# Reshaping a minibinder's interface with a bacterial YbjN domain-containing protein

Target, a bacterial YbjN domain-containing protein: MRWLLVGVLGVVAGLNAAAQSSIAPSRTPHADPRVAQVLDAGSIRYSIDDDGDYRIINRIDSTRTQLCLVLSRTSTYGKIEVRDVISVAYKIAGDLPVRLMQRLLEQNSRTKIGAWAIQHEGDWTIVLFRTQIAADAELLPLLHAVLVVTMTADELEMELTGTDEY

Starting design, an 85-residue minibinder: MDKKIKELVEMFPDNKDPIFKRLKRRGVPEKHKSVFNADSLSPDEMIEMVEELIDDIFNNDDGEFNLQAFQMMIYLLIKLVEKLK

This is the structural model for those sequences.
């Protein structure tokens, strides 16, 4: 019984020692080392993209994955510095159907954490779920955000396509 | 109850029912199907299952974060805290 509690604490606490080797900035100068320190300390697998953002590939079930991004860029409002955590749920050429926009907005009014947003990339409309955490969030708040955006995005993707394409 | 376990559980208190529904809808590996009958598990059985899930999360060699195992672990820890009250 007691070694389990040590094992769970090991997941949460064993992070402090292992991450020291990654203190120096990497070859991706846009990458915020605060995110790397937290993820490395948690032994969470990730890659860093060309923008310096942290990519986490989440296994949803035995056959499905969903990508989550932890952005390096932060936003500041007064003394509050926040970091975006996002997951893309859907991508369509051209405009989003009005019914889908309404569905997304209605969900936003009920959501306790995070919101749907759209982004245009060329002729594509990207539907993503985004939430914010403290820029210096520790592992558990970070993983909570990863869980929220990842599952929310996967659920919409399944609703719209019945497949895991994102 | 260890302070860090309690903090973890308190971070996710409203997620118990949505997590259960997601796990039920998607299914889980056969070795973990008893998660759906957690009320019938002893505390020692829940702890053993959480230990296996920790292995699935941190000793998996596929370069992915096993979010399904993480959700199961959170659910079982919430149920364990409830059972020990």
């Amino acid at each position: 019984m007691r070694w389990l509690l040590v094992g769970v604490l090991g997941v949460v606490a064993g992070l402090n020692a292992a991450a020291q080797s990654s203190i120096a900035p990497s070859r991706t100068p846009h990458a915020d080392p605060r995110v790397a320190q937290v993820l490395d300390a948690g032994s969470i697998r990730y890659s860093i993209d060309d923008d310096g953002d942290y990519r986490i590939i989440n296994r949803i079930d035995s056959t499905r994955t969903q990508l989550c991004l932890v952005l390096s860029r932060t936003s500041t409002y007064g003394k509050i510095e926040v970091r975006d955590v996002i997951s893309v749920a859907y991508k369509i050429a051209g405009d989003l159907p009005v019914r889908l926009m309404q569905r997304l907005l209605e969900q936003n009014s009920r959501t306790k954490i995070g919101a749907w947003a759209i982004q245009h990339e060329g002729d594509w409309t990207i539907v993503l779920f985004r939430t914010q955490i403290a820029a210096d969030a520790e592992l558990l708040p970070l993983l909570h955000a990863v869980l929220v955006v990842t599952m929310t995005a996967d659920e919409l993707e399944m609703e719209l396509t019945g497949t895991d394409e994102y | 109850m260890d302070k860090k376990i309690k903090e973890l559980v308190e971070m996710f208190p409203d997620n118990k029912d949505p997590i259960f529904k997601r796990l039920k809808r998607r299914g889980v590996p056969e070795k973990h199907k008893s998660v759906f009958n957690a009320d019938s598990l002893s505390p020692d059985e829940m702890i053993e299952m959480v230990e296996e899930l920790i292995d699935d999360i941190f000793n998996n060699d596929d370069g992915e974060f096993n979010l399904q195992a993480f959700q199961m672990m959170i659910y079982l820890l919430i149920k364990l805290v409830e059972k020990l009250k």

All structures and binding outcomes described here were computed rather than measured.

The site combined a target helix, carrying L140, H144, L147 and M151, with a target strand running through I56 to I60. The binder's first helix lay against that helix, while its second met the target's greasy N-terminal segment. The following loop and the start of the binder's third helix formed backbone hydrogen bonds with the strand.

## Between the target's helix and strand

The first design carried R22F. In the binder's first helix, R22 had rested against target M151 and formed a salt bridge with target E155. Per the model, the substitution probably boosted affinity by a large margin. F22 gave up the salt bridge and nestled against target I60, M151 and D154, suggesting that this partly hydrophobic spot suited a ring better than a charge. Binder N15 and Q68 also gained hydrogen bonds to the target. R22F was carried forward.

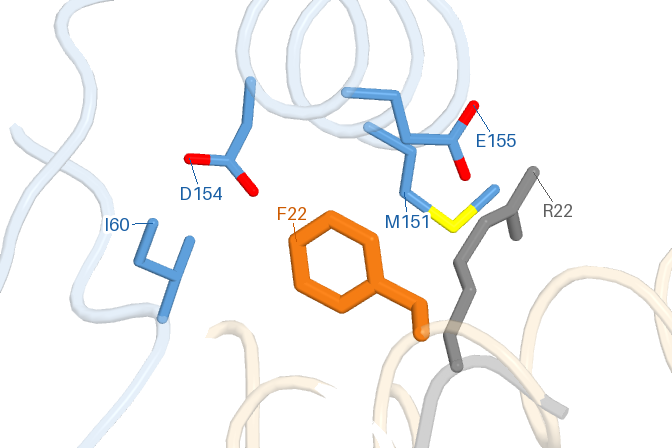
R22F beside target I60, M151, D154 and E155, with the old side chain gray, the new one orange and target residues blue. Only one of the repeated predictions is pictured each time, with dashes for its possible hydrogen bonds; some don't hold up in repeat predictions, and the text doesn't count them.

Next came L67F in the third helix, where the leucine had touched target N58, L147 and T150 and shared a backbone hydrogen bond with target R59. The resulting binder was predicted to be about as tight as the best design so far. The ring kept those contacts and added target I60 and M151, apparently to no net benefit, so L67 stayed.

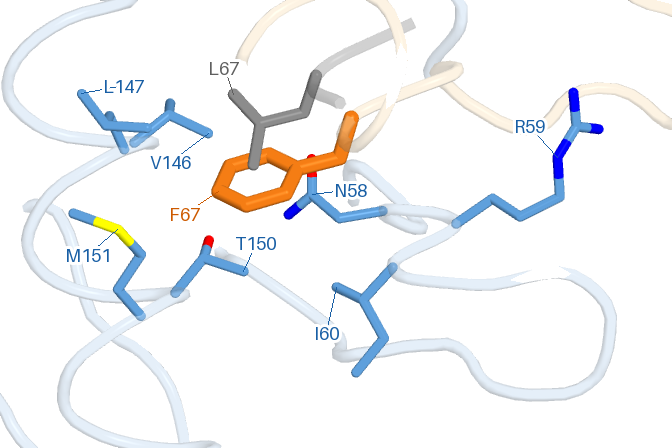
L67F among target N58, I60, L147, T150 and M151.

I19W replaced a first-helix isoleucine that lay against target L147 and M151. Compared with the best design so far, its predicted binding was judged far worse. W19 kept only the L147 contact, and binder R26 and Q68 lost interactions with target D61 and I60, respectively. The bulky indole probably fitted poorly and disturbed its surroundings. I19 was retained.

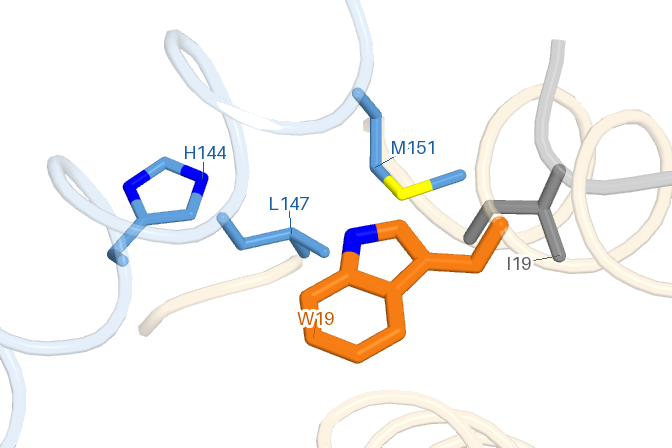
I19W near target H144, L147 and M151.

One design combined G63D, N66Y and Q68D. In the binder's loop, G63 had grazed target R45 and N66 had leaned on target R59, while Q68, in the third helix, had hydrogen-bonded to the backbone of target R59 and I60. In the prediction, this binder greatly underperformed the best design so far and was dropped. It could not be placed reliably on the target, so no contact or single substitution could be blamed.

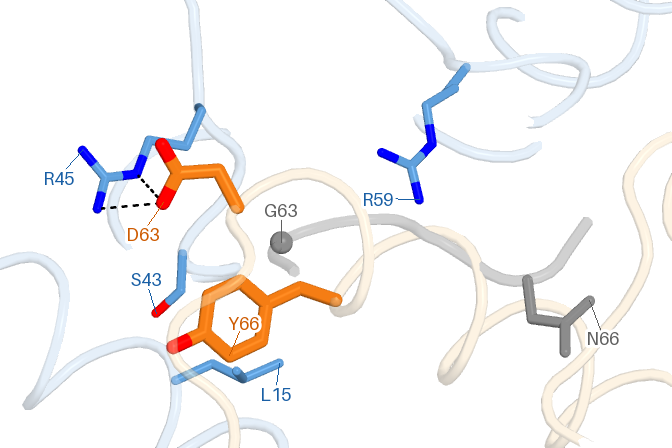
G63D and N66Y, with target L15, S43, R45 and R59.

N15L exchanged a first-helix asparagine that hydrogen-bonded to target H144. Under this substitution, the computed affinity moved upward. The leucine settled against target H144, L147, V148 and M151, and binder D14 traded its salt bridge with target K112 for a hydrogen bond to H144. Leucine probably covered this greasy face better, while its neighbor took over the polar role. N15L joined R22F in the best design so far.

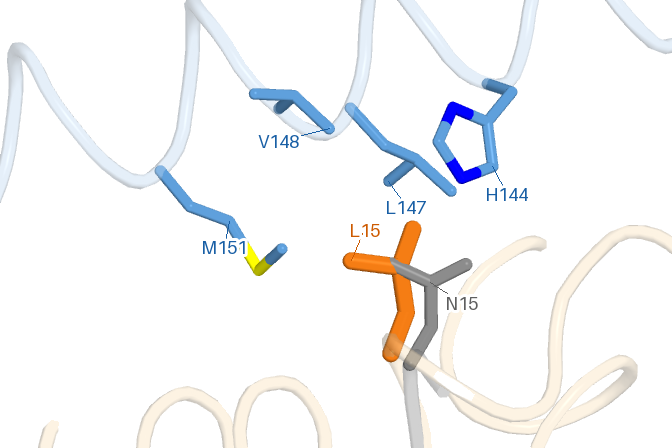
N15L with target H144, L147, V148 and M151, the old binder laid onto the new pose.

## Along the strand's edge

E64D shortened a binder loop residue that touched target I57 and formed a salt bridge with target R59. Modelled in complex with the target, the variant seemed no different as a binder. D64 still touched both residues but lost the salt bridge, which suggested that the pairing contributed little. E64 stayed.

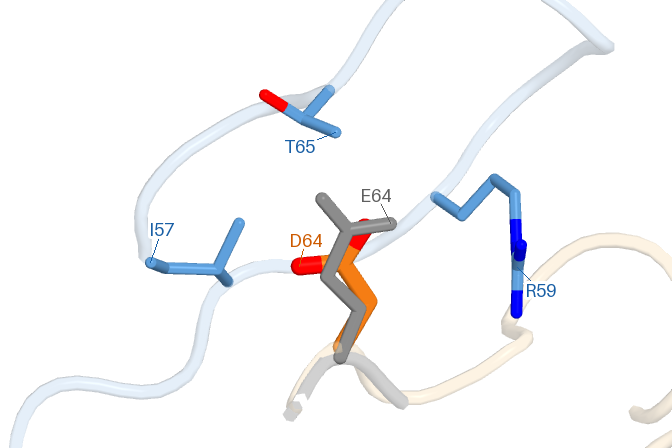
E64D alongside target I57, R59 and T65.

N66A trimmed a loop asparagine that by then only brushed target R59. According to the model, it probably lowered affinity sharply. The binder shifted, bringing A66 against target S43 and pulling binder F12 and L15 off target L147. The old contact seemed too light to explain this. Asparagine often caps the start of a helix, so N66 may have organized the turn into the third helix, a role the earlier tyrosine would also have filled poorly. N66 was kept.

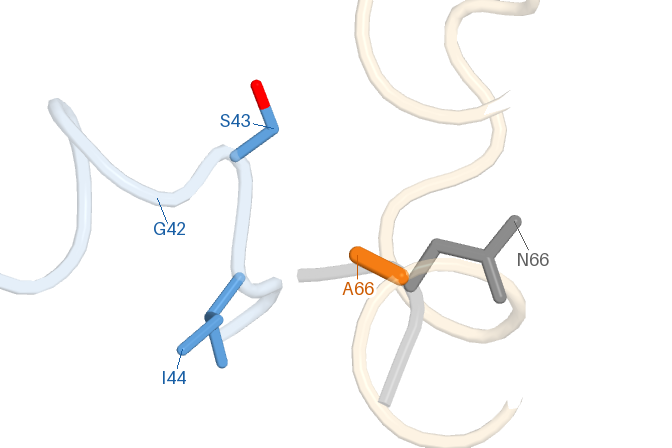
N66A with target G42, S43 and I44, the old binder superimposed on the new pose.

F65W enlarged a loop residue that sat against target I44, I56 and L143 and paired its backbone with target I57 and R59. This design was expected to bind about as tightly as the best design so far. Tryptophan made the same contacts, so the site apparently accepted a larger ring without rewarding it. F65 remained.

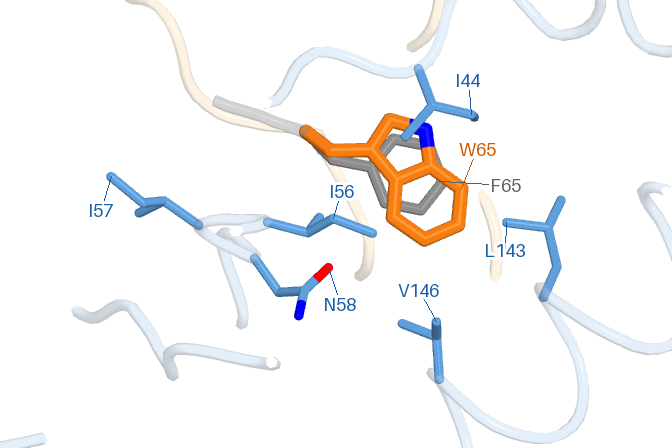
F65W amid target I44, I56, I57 and L143.

Q68N shortened a side chain lying against target I60, at a position that hydrogen-bonded to the backbone of target R59 and I60. Its modelled binding was judged equivalent to that of the best design so far. Asparagine preserved all these interactions, suggesting that either amide could serve. The substitution was not adopted.

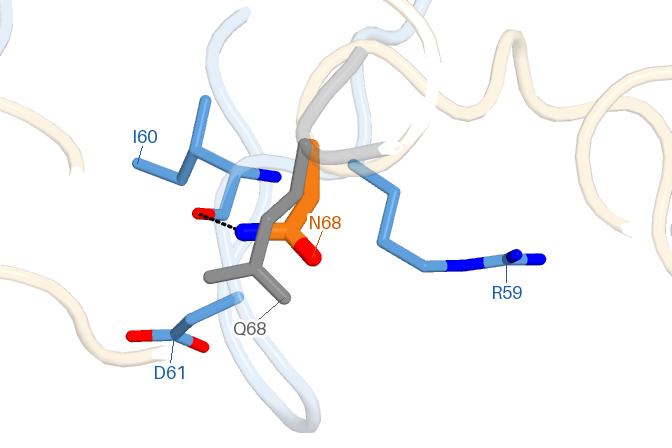
Q68N next to target R59, I60 and D61.

## Around target L140 and L143

F70L removed a third-helix ring that contacted target L143 and L147. When assessed computationally, the binder performed like the best design so far. Leucine reached both residues, although binder L15 lost touch with target V148. An aromatic ring seemed unnecessary here, but this design was not carried forward.

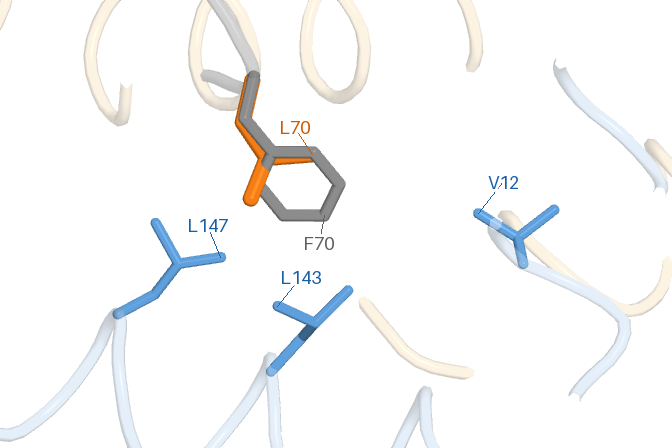
F70L with target V12, L143 and L147.

M11F altered a first-helix methionine resting on target L140 and P141. The predicted affinity did not move appreciably. Phenylalanine met the same pair, so either hydrophobic side chain probably covered this patch adequately. M11 stayed.

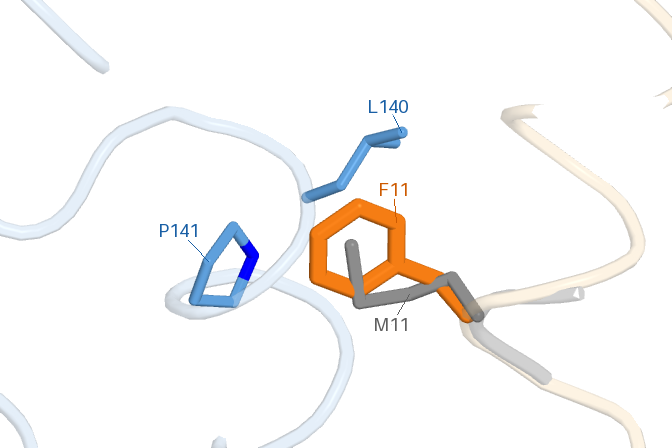
M11F beside target L140 and P141.

Next door, F12T replaced a ring that spanned target L140, H144 and L147. In the modelled complex, the variant was seemingly a weaker binder. Threonine scarcely reached H144, binder L15 lost target L147, and binder D14 switched from target H144 back to K112. The small polar side chain probably left a gap in the hydrophobic packing, and F12 was retained.

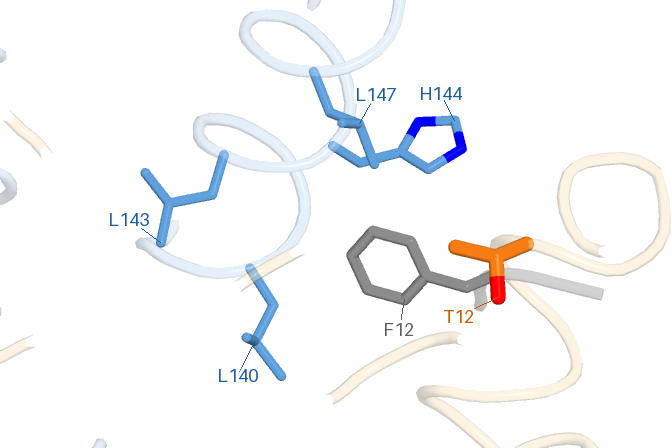
F12T facing target L140, L143, H144 and L147.

## The binder's loop and surrounding helices

E64N removed the charge from the loop glutamate that touched target I57 and paired with target R59. Per the model, it probably did not alter affinity. N64 kept only the I57 contact, and binder R25 stopped packing against target E155. As with aspartate, the salt bridge at position 64 appeared dispensable. The best design so far was unchanged.

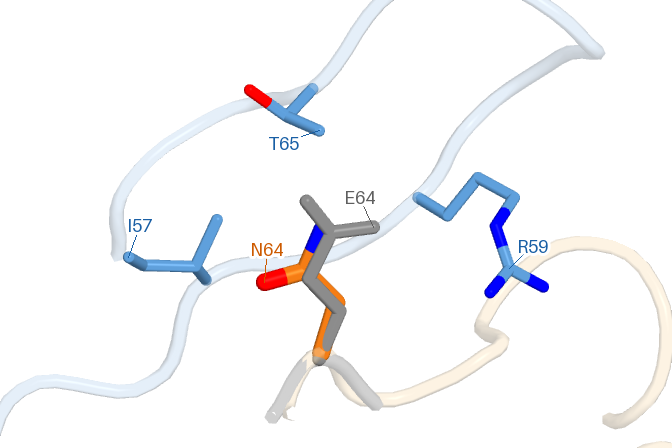
E64N near target I57, R59 and T65.

Another design combined F58L, F70L and Q71A. In the second helix, F58 had contacted target V11 and S43; in the third, F70 had met target L143 and L147, and Q71 had met L147. The result was predicted to bind more tightly than the best design so far, and all three substitutions were carried forward.

L58 only skimmed target S43 and R45, L70 kept target L147, and A71 hardly reached it. Binder R25 gained a hydrogen bond to the backbone of target M151, while binder Q68 lost its bond to target I60 and F22 lost contact with target D154. These mostly thinner contacts did not explain the gain, though smaller side chains may have let the binder settle more comfortably. F70L alone had been neutral, and neither other substitution was tested separately, so the credit belonged to the set.

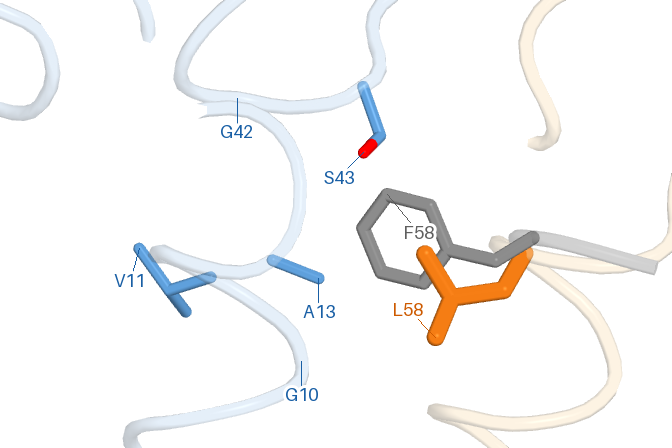
F58L with target G10, V11, G42 and S43.

E64D was then tried on this new background, where the glutamate touched target I57 and T65 and formed a salt bridge with target R59. Its computed binding was judged equivalent to that of the best design so far. This time aspartate kept the salt bridge while losing T65, again suggesting a tolerant position. E64 stayed.

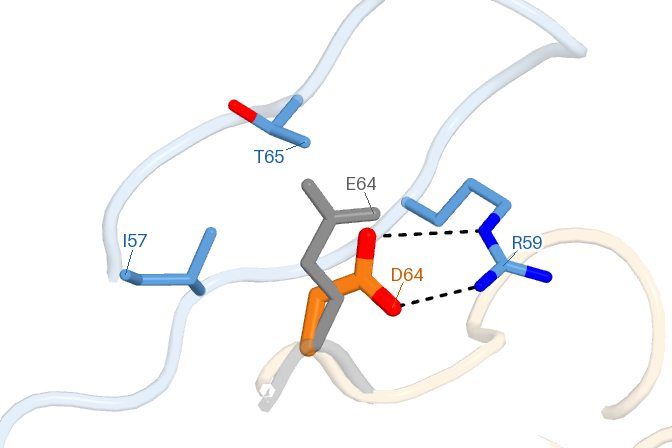
E64D shown with target I57, R59 and T65.

D61E lengthened a binder loop aspartate that made only glancing contact with target R45. The binder was predicted to perform like the best design so far. The glutamate found no consistent partner on the target, so its extra reach apparently went unused, and it was not kept.

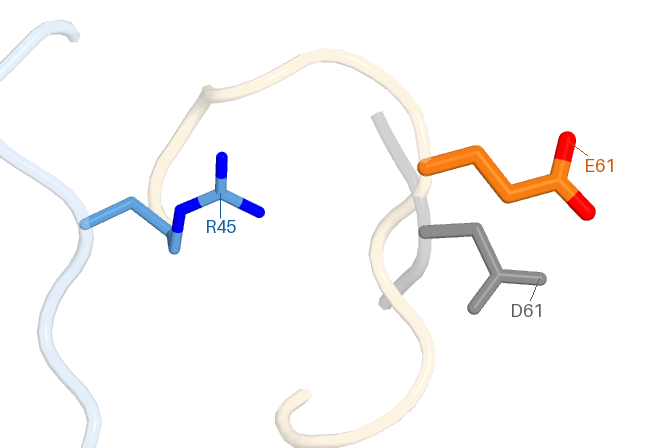
Binder D61E near target R45.

I74V shortened a third-helix residue at the fringe of target L147. Under this substitution, the modelled affinity stayed about level. Valine made the same faint contact, suggesting that little depended on the missing carbon. I74 remained.

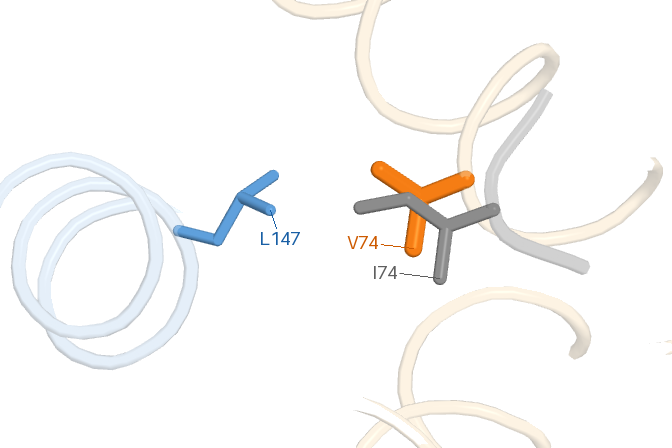
I74V beside target L147.

K4R changed a first-helix lysine that lightly touched target V12 and L140. Modelled with the target, the variant seemed neither stronger nor weaker. Arginine lay more fully against V12 but formed no salt bridge, which may be why it offered no advantage. K4 was retained.

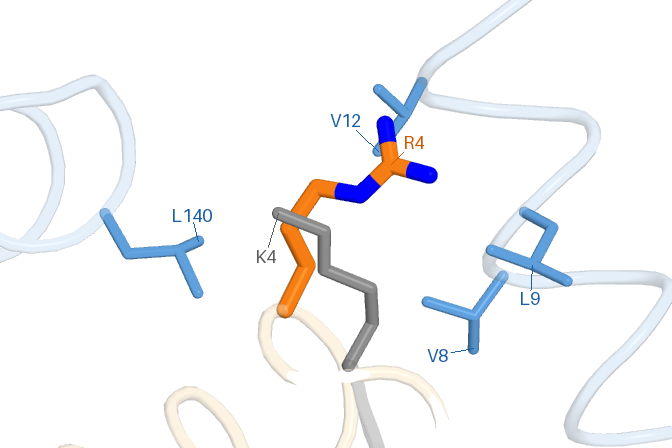
K4R among target V8, L9, V12 and L140.

## The interface as a whole

The best design overall carried N15L, R22F, F58L, F70L and Q71A, and was predicted to bind far better than the start.

Its sequence: MDKKIKELVEMFPDLKDPIFKFLKRRGVPEKHKSVFNADSLSPDEMIEMVEELIDDILNNDDGEFNLQALAMMIYLLIKLVEKLK

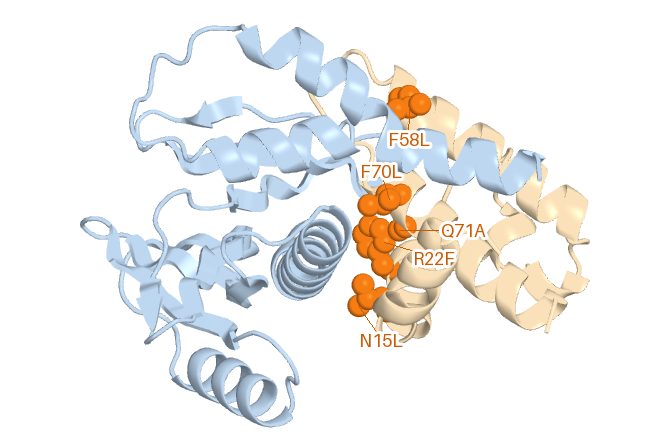
The final complex, with the target pale blue, the binder pale orange and side chains that differ from the start as orange spheres.

The predictions favored a well-fitted hydrophobic face on the binder's first helix: an aromatic ring at position 12, leucine at 15, isoleucine at 19 and phenylalanine at 22. Together these covered the target helix from L140 to M151 and reached target I60. At the edges, binder D14 bonded to target H144, and binder R25 and R26 paired with target acids, though none of the three was varied.

Along the target strand, the favored designs kept backbone hydrogen bonds from binder positions 65, 67 and 68. They had an aromatic residue at 65, asparagine at 66, leucine or phenylalanine at 67 and an amide side chain at 68. Smaller residues at 58, 70 and 71 were favored as a group, while the substitutions tried at 4, 11, 61, 64 and 74 made little difference. The predictions argued against tryptophan at 19, a small polar residue at 12, alanine at 66, and the combination of G63D, N66Y and Q68D.